User: The target is large ribosomal subunit protein eL31 from Thermoplasma.

Target sequence: MADETVAQEVIINVPLRDAKASSRKRRADTAVSILRNFVSKKMKIDKGKIWIDPKVSEKIWERGREHIPSKMSVKVIKLEEGTTEIIMP

Starting nanobody: QVQLVEYGGGSVQAGGYLRLSCVASGSTDSIFFMGWYRQAPGKERELVASILSNGSTDYADSVKGRFTISRDNAKNTVYLQMNSLKPEDTAVYYCAARLAGRVGILYWGQGTQVTVSS

Folding the sequences together gives this model.
Amino acid sequence: MADETVAQEVIINVPLRDAKASSRKRRADTAVSILRNFVSKKMKIDKGKIWIDPKVSEKIWERGREHIPSKMSVKVIKLEEGTTEIIMP
Amino acid sequence: QVQLVEYGGGSVQAGGYLRLSCVASGSTDSIFFMGWYRQAPGKERELVASILSNGSTDYADSVKGRFTISRDNAKNTVYLQMNSLKPEDTAVYYCAARLAGRVGILYWGQGTQVTVSS
Repeated sequence: MADETVAQEVIINVPLRDAKASSRKRRADTAVSILRNFVSKKMKIDKGKIWIDPKVSEKIWERGREHIPSKMSVKVIKLEEGTTEIIMP
Repeated sequence: QVQLVEYGGGSVQAGGYLRLSCVASGSTDSIFFMGWYRQAPGKERELVASILSNGSTDYADSVKGRFTISRDNAKNTVYLQMNSLKPEDTAVYYCAARLAGRVGILYWGQGTQVTVSS
């Protein structure tokens, strides 16, 4: 048995520039953290309820962990139970 | 695909306890949400307790302090310990799971009846 339970869906642009304040080794990890925090604040979602698709992480680090984009677009899908998925648009 | 099977429902006197279990099979390594819902006759289904892949739990106000959700990752099993049961807890209890990346799809078990007599 399976039901569709999407409550809302939106595409947002996330600034990642602040990740450059981290050491080059940690920039990609910091960028993922910034993404989670930004979505959490913008959508009023508990950070612990956010799942980030590996394809999003791969996009952030596709040029190496020290060369991250200054911003990126993601699709944010909030589900009925309050959990949220972040995927590529 | 995920299949969910509930166990542990039954009849109990008010003030009693029951433990429900939900065994997941199939593509279980992508489950990121599991929860217990209940539906009493004439009422809407409500989320009772949930547990995420990161271990975070959440509860409906009506069961906080009485119910505890837990997970055994090795067995792909989620438990609901129900203490201090009340007649208003009488319902069919459903296990539900969401797979990461299967947006908008919530998988359900067949349900197990819990009856609490005064």

Advisor: None of these binders has been made or tested, so all structures and binding effects are predictions.

User: Numbering each chain sequentially, what does the binder mutation Phe32Gly do?

Advisor: Phe32, in CDR1, rests against the target's Trp51, Thr83 and Glu85. The mutant ranks worse than the starting design. It has no reliable placement on the target, probably because glycine leaves nothing to cover those strand residues.

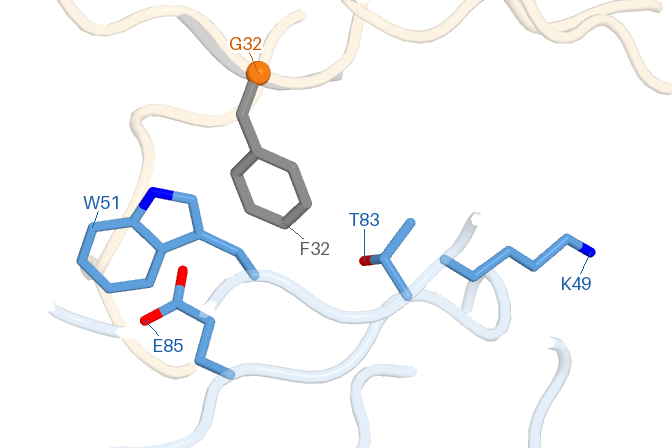
Phe32Gly is overlaid on the earlier pose, with the old side chain gray, the new residue orange, and target Lys49, Trp51, Thr83 and Glu85 blue. Throughout, dashed lines are the polar contacts of just the one model drawn; the text follows the consensus of the predictions, so the two can differ.

User: What about Arg98Ser?

Advisor: Arg98, in CDR3, hydrogen-bonds to target Thr5, lies against Leu79 and forms a salt bridge with Glu81. Serine ranks worse. The binding mode becomes uncertain, plausibly because a short, neutral side chain supplies neither the reach nor the charge.

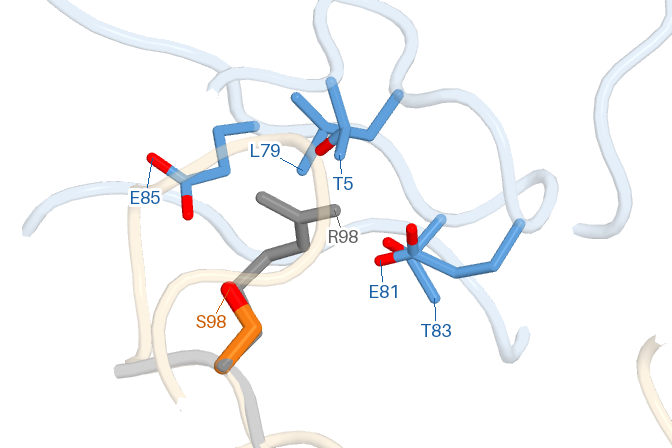
Arg98Ser is overlaid on the earlier pose near target Thr5, Leu79 and Glu81.

User: And Phe33Glu?

Advisor: Phe33, in CDR1, leans on target Glu81. This mutant ranks worse, with no dependable pose. It likely suffers from losing the ring and putting a negative charge beside another.

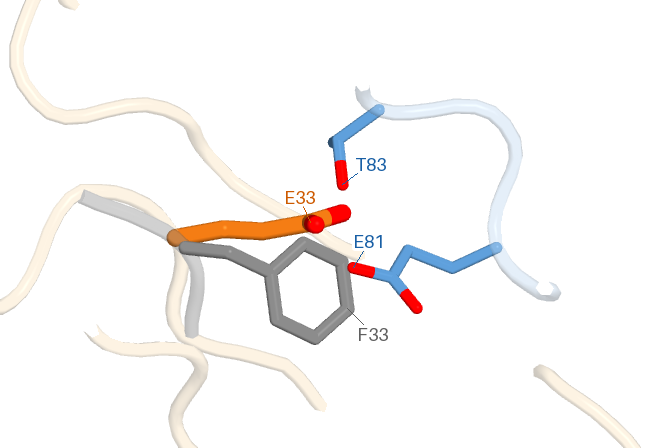
Phe33Glu is overlaid on the earlier pose beside target Glu81 and Thr83.

User: How does Arg98Lys fare?

Advisor: It replaces the arginine that meets target Thr5, Leu79 and Glu81, and it ranks worse. No clear pose emerges. Lysine keeps the charge, so arginine's flat guanidinium group, which can hydrogen-bond in several directions, seems to matter too.

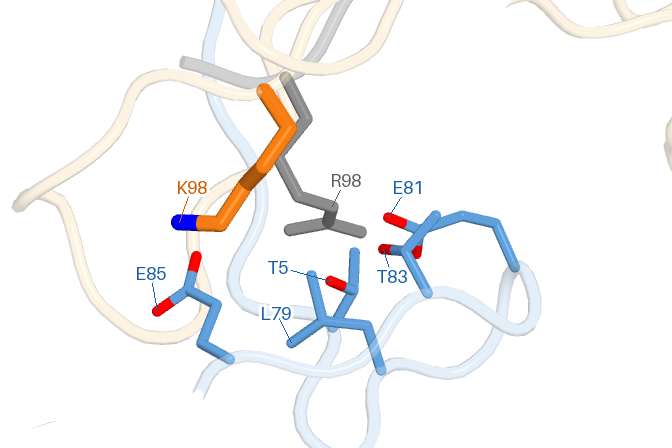
Arg98Lys is shown with target Thr5, Leu79 and Glu81.

User: What happens with Phe32Asn?

Advisor: The ring against target Trp51, Thr83 and Glu85 becomes an amide, and the design ranks worse. Its placement is unreliable. Together with the glycine result, this suggests a need for a large hydrophobic surface here.

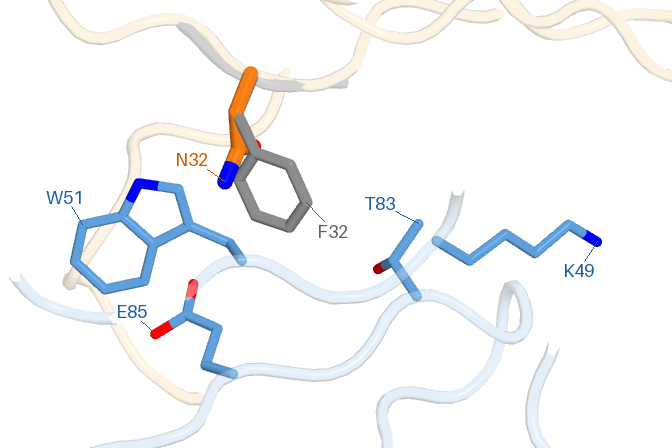
Phe32Asn is overlaid on the earlier pose near target Trp51, Thr83 and Glu85.

User: What about Ser56Val?

Advisor: Ser56, in CDR2, has no consistent contact with the target. Valine ranks better, making this the best design so far. It grazes target Gly48, while binder Leu52 gains contact with target Thr83 and binder Phe32 loses target Glu85. So light a touch hardly explains the gain, though valine may help settle CDR2.

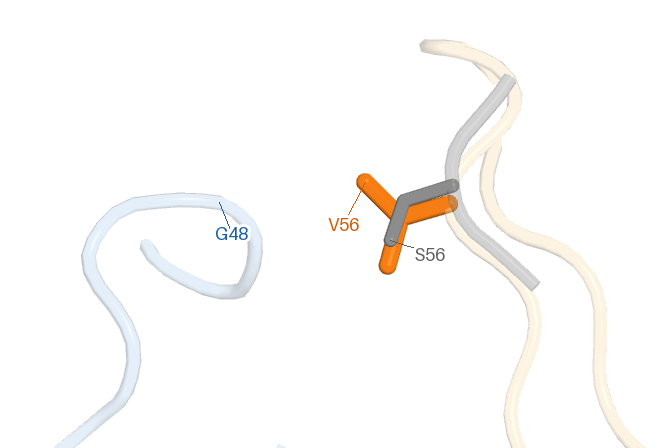
Ser56Val is shown beside target Gly48.

User: With Val56 kept, what does Phe33Tyr/Ile105Arg do?

Advisor: Phe33 sits against target Glu81, and Ile105, in CDR3, brushes target Ala2 and Asp3. The pair ranks far worse than the best design so far and cannot be placed reliably. The added hydroxyl may crowd the interface, or arginine may disturb CDR3, but their effects cannot be separated.

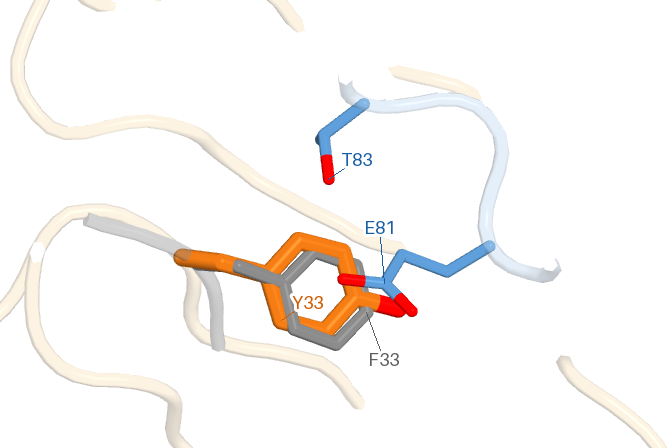
Phe33Tyr is shown with target Glu81 and Thr83.

User: And Arg98Lys on the Val56 design?

Advisor: Arg98 still engages target Thr5, Leu79 and Glu81. Here lysine ranks far worse. The pose is again uncertain, supporting the idea that positive charge alone is insufficient.

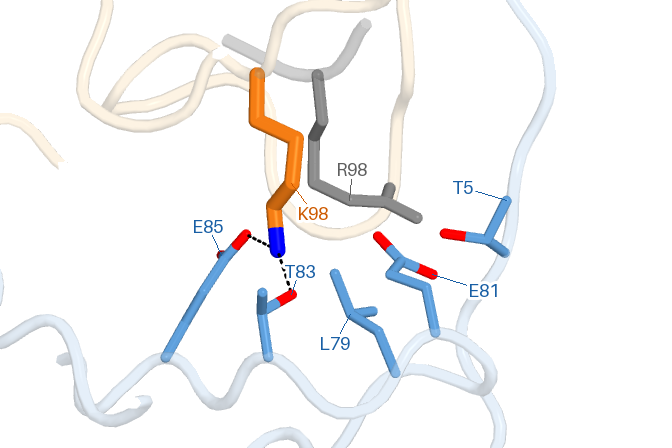
Arg98Lys appears among target Thr5, Leu79, Glu81, Thr83 and Glu85.

User: How does Ala100Gly fare?

Advisor: Ala100, in CDR3, presses against target Trp51. The mutant ranks better, so Gly100 joins Val56 in the best design so far. Glycine only skims target Trp51 and Glu85. Binder Gly104 loses its backbone hydrogen bond with target Thr5, and binder Tyr107 loses contact with target Ala2. These losses don't explain the improvement; perhaps glycine allows a more comfortable loop conformation.

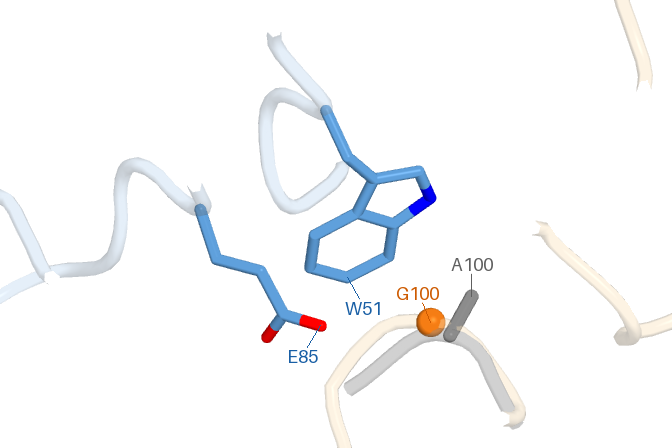
Ala100Gly is shown with target Trp51 and Glu85.

User: What about Leu52Ser/Gly100Val?

Advisor: Leu52, in CDR2, lies against target Lys49 and Thr83, while Gly100 lightly touches target Trp51 and Glu85. This combination ranks far worse, without a trustworthy pose. Serine may give up useful packing and branched valine may strain the loop, but neither is tried alone.

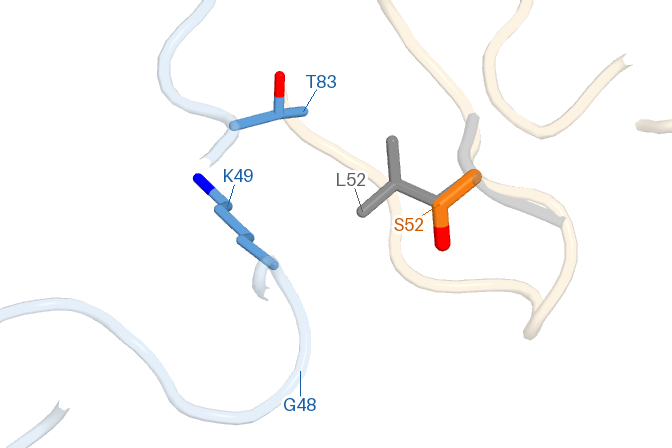
Leu52Ser is overlaid on the earlier pose near target Gly48, Lys49 and Thr83.

User: And Phe33Tyr/Leu52Ser?

Advisor: Phe33 contacts target Glu81, and Leu52 contacts target Lys49 and Thr83. Changing both ranks far worse and leaves the binding mode unresolved. Both mutations add polarity where the binder probably needs to cover the nonpolar parts of target side chains, though either could be responsible.

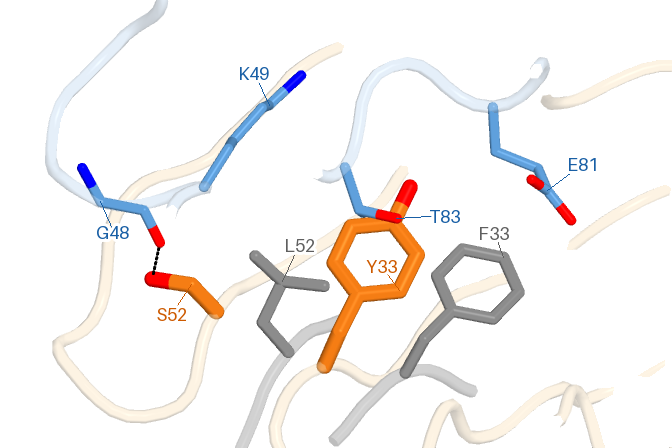
Phe33Tyr/Leu52Ser is shown with target Gly48, Lys49, Glu81 and Thr83.

User: What does Phe32Trp/Leu106His do?

Advisor: Phe32 now rests on target Trp51 and Thr83, and Leu106, in CDR3, on target Thr5. The mutant ranks better, and both mutations carry forward into the best design so far.

Trp32 spreads across target Lys49, Ile50 and Trp51, and His106 hydrogen-bonds to target Glu81. Binder Arg98 gives up its hydrogen bond to target Thr5 but gains packing against Glu81, a hydrogen bond to Thr83 and a salt bridge with Glu85. In the binder's framework, Trp108 loses its packing against target Met1. The grip appears to shift from the target's N-terminus toward its strands and acidic patch, which may offer a firmer surface. Neither mutation can take the credit alone.

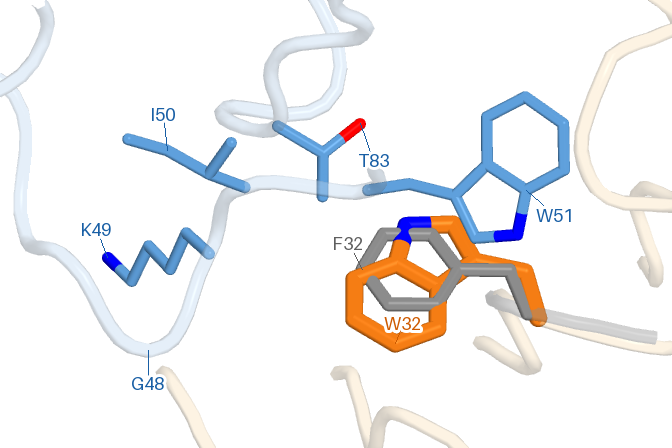
Phe32Trp is shown with target Lys49, Ile50, Trp51 and Thr83.

User: From there, what about Phe33Leu/Arg98Lys?

Advisor: Phe33 meets target Glu81, while Arg98 reaches target Leu79, Glu81, Thr83 and Glu85. The result ranks far worse, with no convincing placement. Given the earlier lysine mutants, losing arginine's network is a likely cause, and leucine's share is unknown.

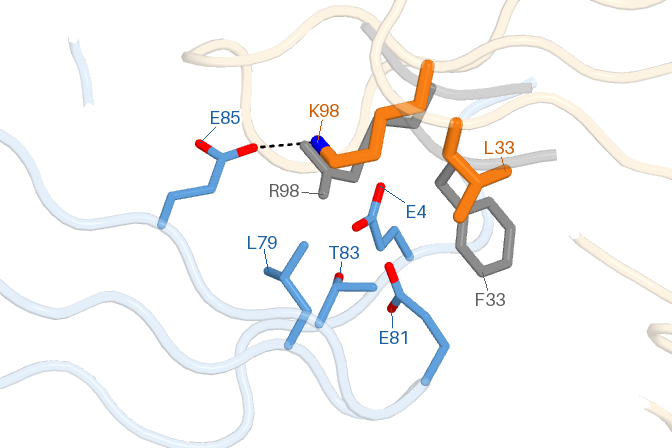
Phe33Leu/Arg98Lys is shown with target Leu79, Glu81, Thr83 and Glu85.

User: How does Leu99Asn/Gly100Trp fare?

Advisor: Leu99, in CDR3, just reaches target Glu85, and Gly100 skims target Trp51 and Glu85. Together the mutations rank worse. Asn99 keeps the faint contact, and Trp100 lies against target Trp51. The added packing may not repay a loss of loop freedom, although replacing Leu99 could also contribute.

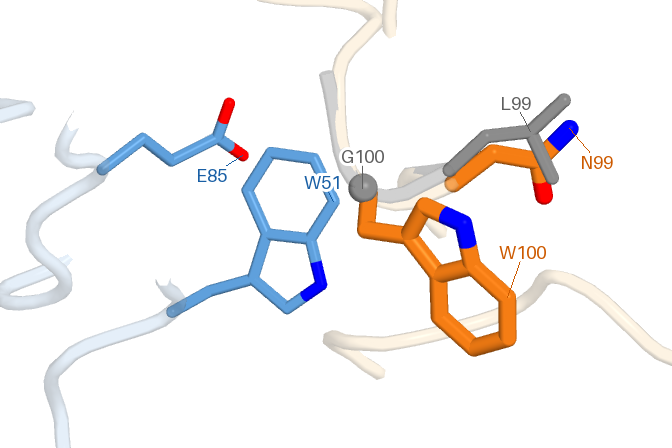
Leu99Asn/Gly100Trp is shown with target Trp51 and Glu85.

User: And Gly100Pro?

Advisor: Gly100 makes only glancing contact with target Trp51 and Glu85. Proline ranks worse. It nestles against target Trp51, as alanine does, yet both trail glycine, suggesting that backbone freedom or small size matters more than this contact.

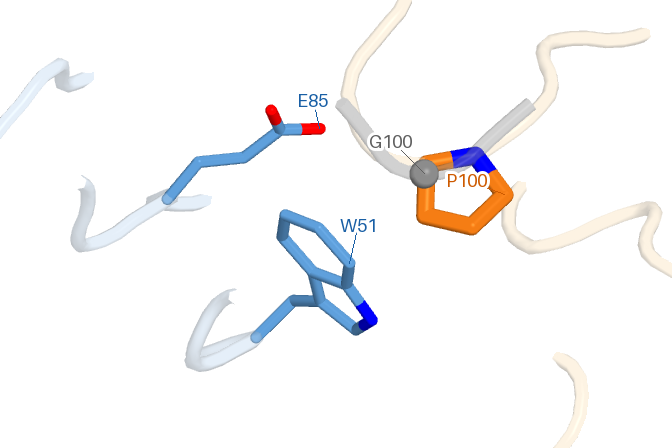
Gly100Pro is shown beside target Trp51 and Glu85.

User: What happens with Arg98His/Gly100Val?

Advisor: Arg98 forms salt bridges with target Glu81 and Glu85 and also contacts Leu79 and Thr83, while Gly100 brushes target Trp51 and Glu85. This mutant ranks far worse, and its pose is uncertain. Histidine, shorter and mostly neutral, probably cannot span the glutamates, and valine may restrict the loop, but their shares are unresolved.

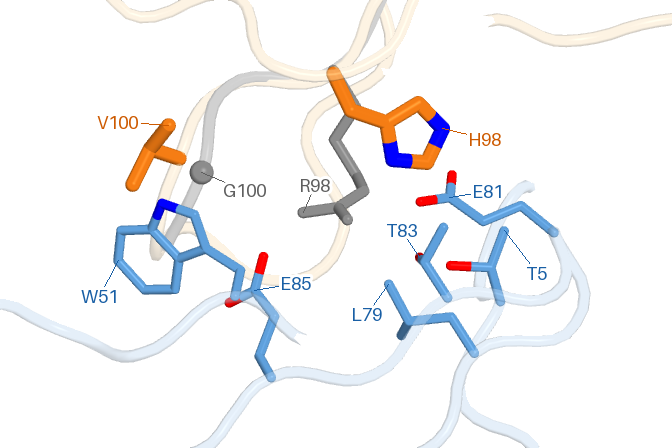
Arg98His/Gly100Val is overlaid on the earlier pose near target Trp51, Leu79, Glu81, Thr83 and Glu85.

User: What about Asp58Pro?

Advisor: Asp58, in CDR2, lies against target Lys49 and forms a salt bridge with it. With proline the design ranks far worse and has no reliable pose. Proline removes both the charge and a backbone hydrogen-bond donor, so the lost salt bridge or a distorted backbone could be the cause.

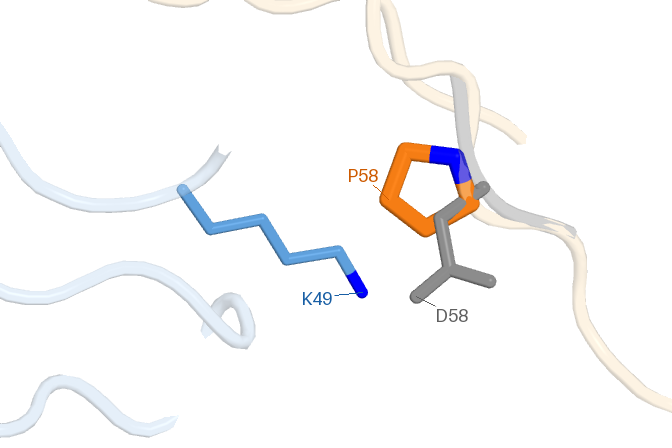
Asp58Pro is overlaid on the earlier pose beside target Lys49.

User: Which design is best overall?

Advisor: Phe32Trp/Ser56Val/Ala100Gly/Leu106His, which ranks far better than the start. Its interface is predicted with moderate confidence.

Its sequence: QVQLVEYGGGSVQAGGYLRLSCVASGSTDSIWFMGWYRQAPGKERELVASILSNGVTDYADSVKGRFTISRDNAKNTVYLQMNSLKPEDTAVYYCAARLGGRVGIHYWGQGTQVTVSS

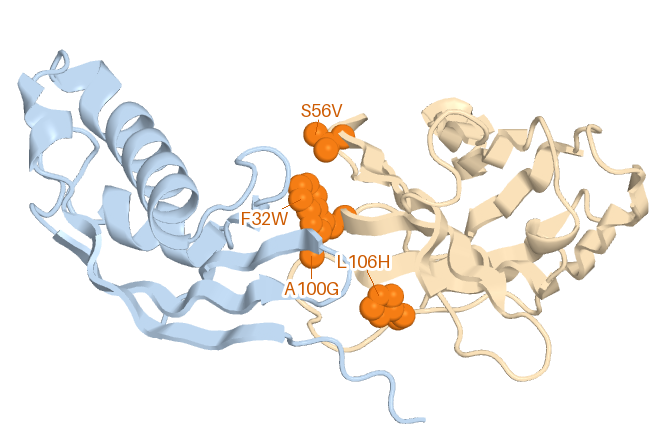
The whole complex shows the target in pale blue and the binder in pale orange, with side chains that differ from the start as orange spheres.

User: What does this target want from a binder?

Advisor: The predictions favor a binder that engages both the acidic stretch around target Glu81 and Glu85 and the patch from Gly48 to Trp51. At the acidic stretch, they favor arginine at binder position 98 to bridge the glutamates, with Phe33 against target Glu81. Binder His106 and framework Leu47 also meet that glutamate, the backbone of binder Gly101 hydrogen-bonds to target Glu85, and binder Val103 covers target Ile77 and Leu79.

At the other patch, they favor a large aromatic at binder position 32, nonpolar side chains at 52 and 56, and Asp58 to pair with target Lys49, while binder Asn54 hydrogen-bonds to the backbone of target Gly48. Glycine is preferred at binder position 100 despite touching so little. Support for Trp32, Leu52 and His106 comes only from paired mutations.

The predictions argue against shrinking binder residue 32, placing an acid at 33, putting proline at 58, adding bulk or rigidity at 100, and replacing Arg98, even with lysine.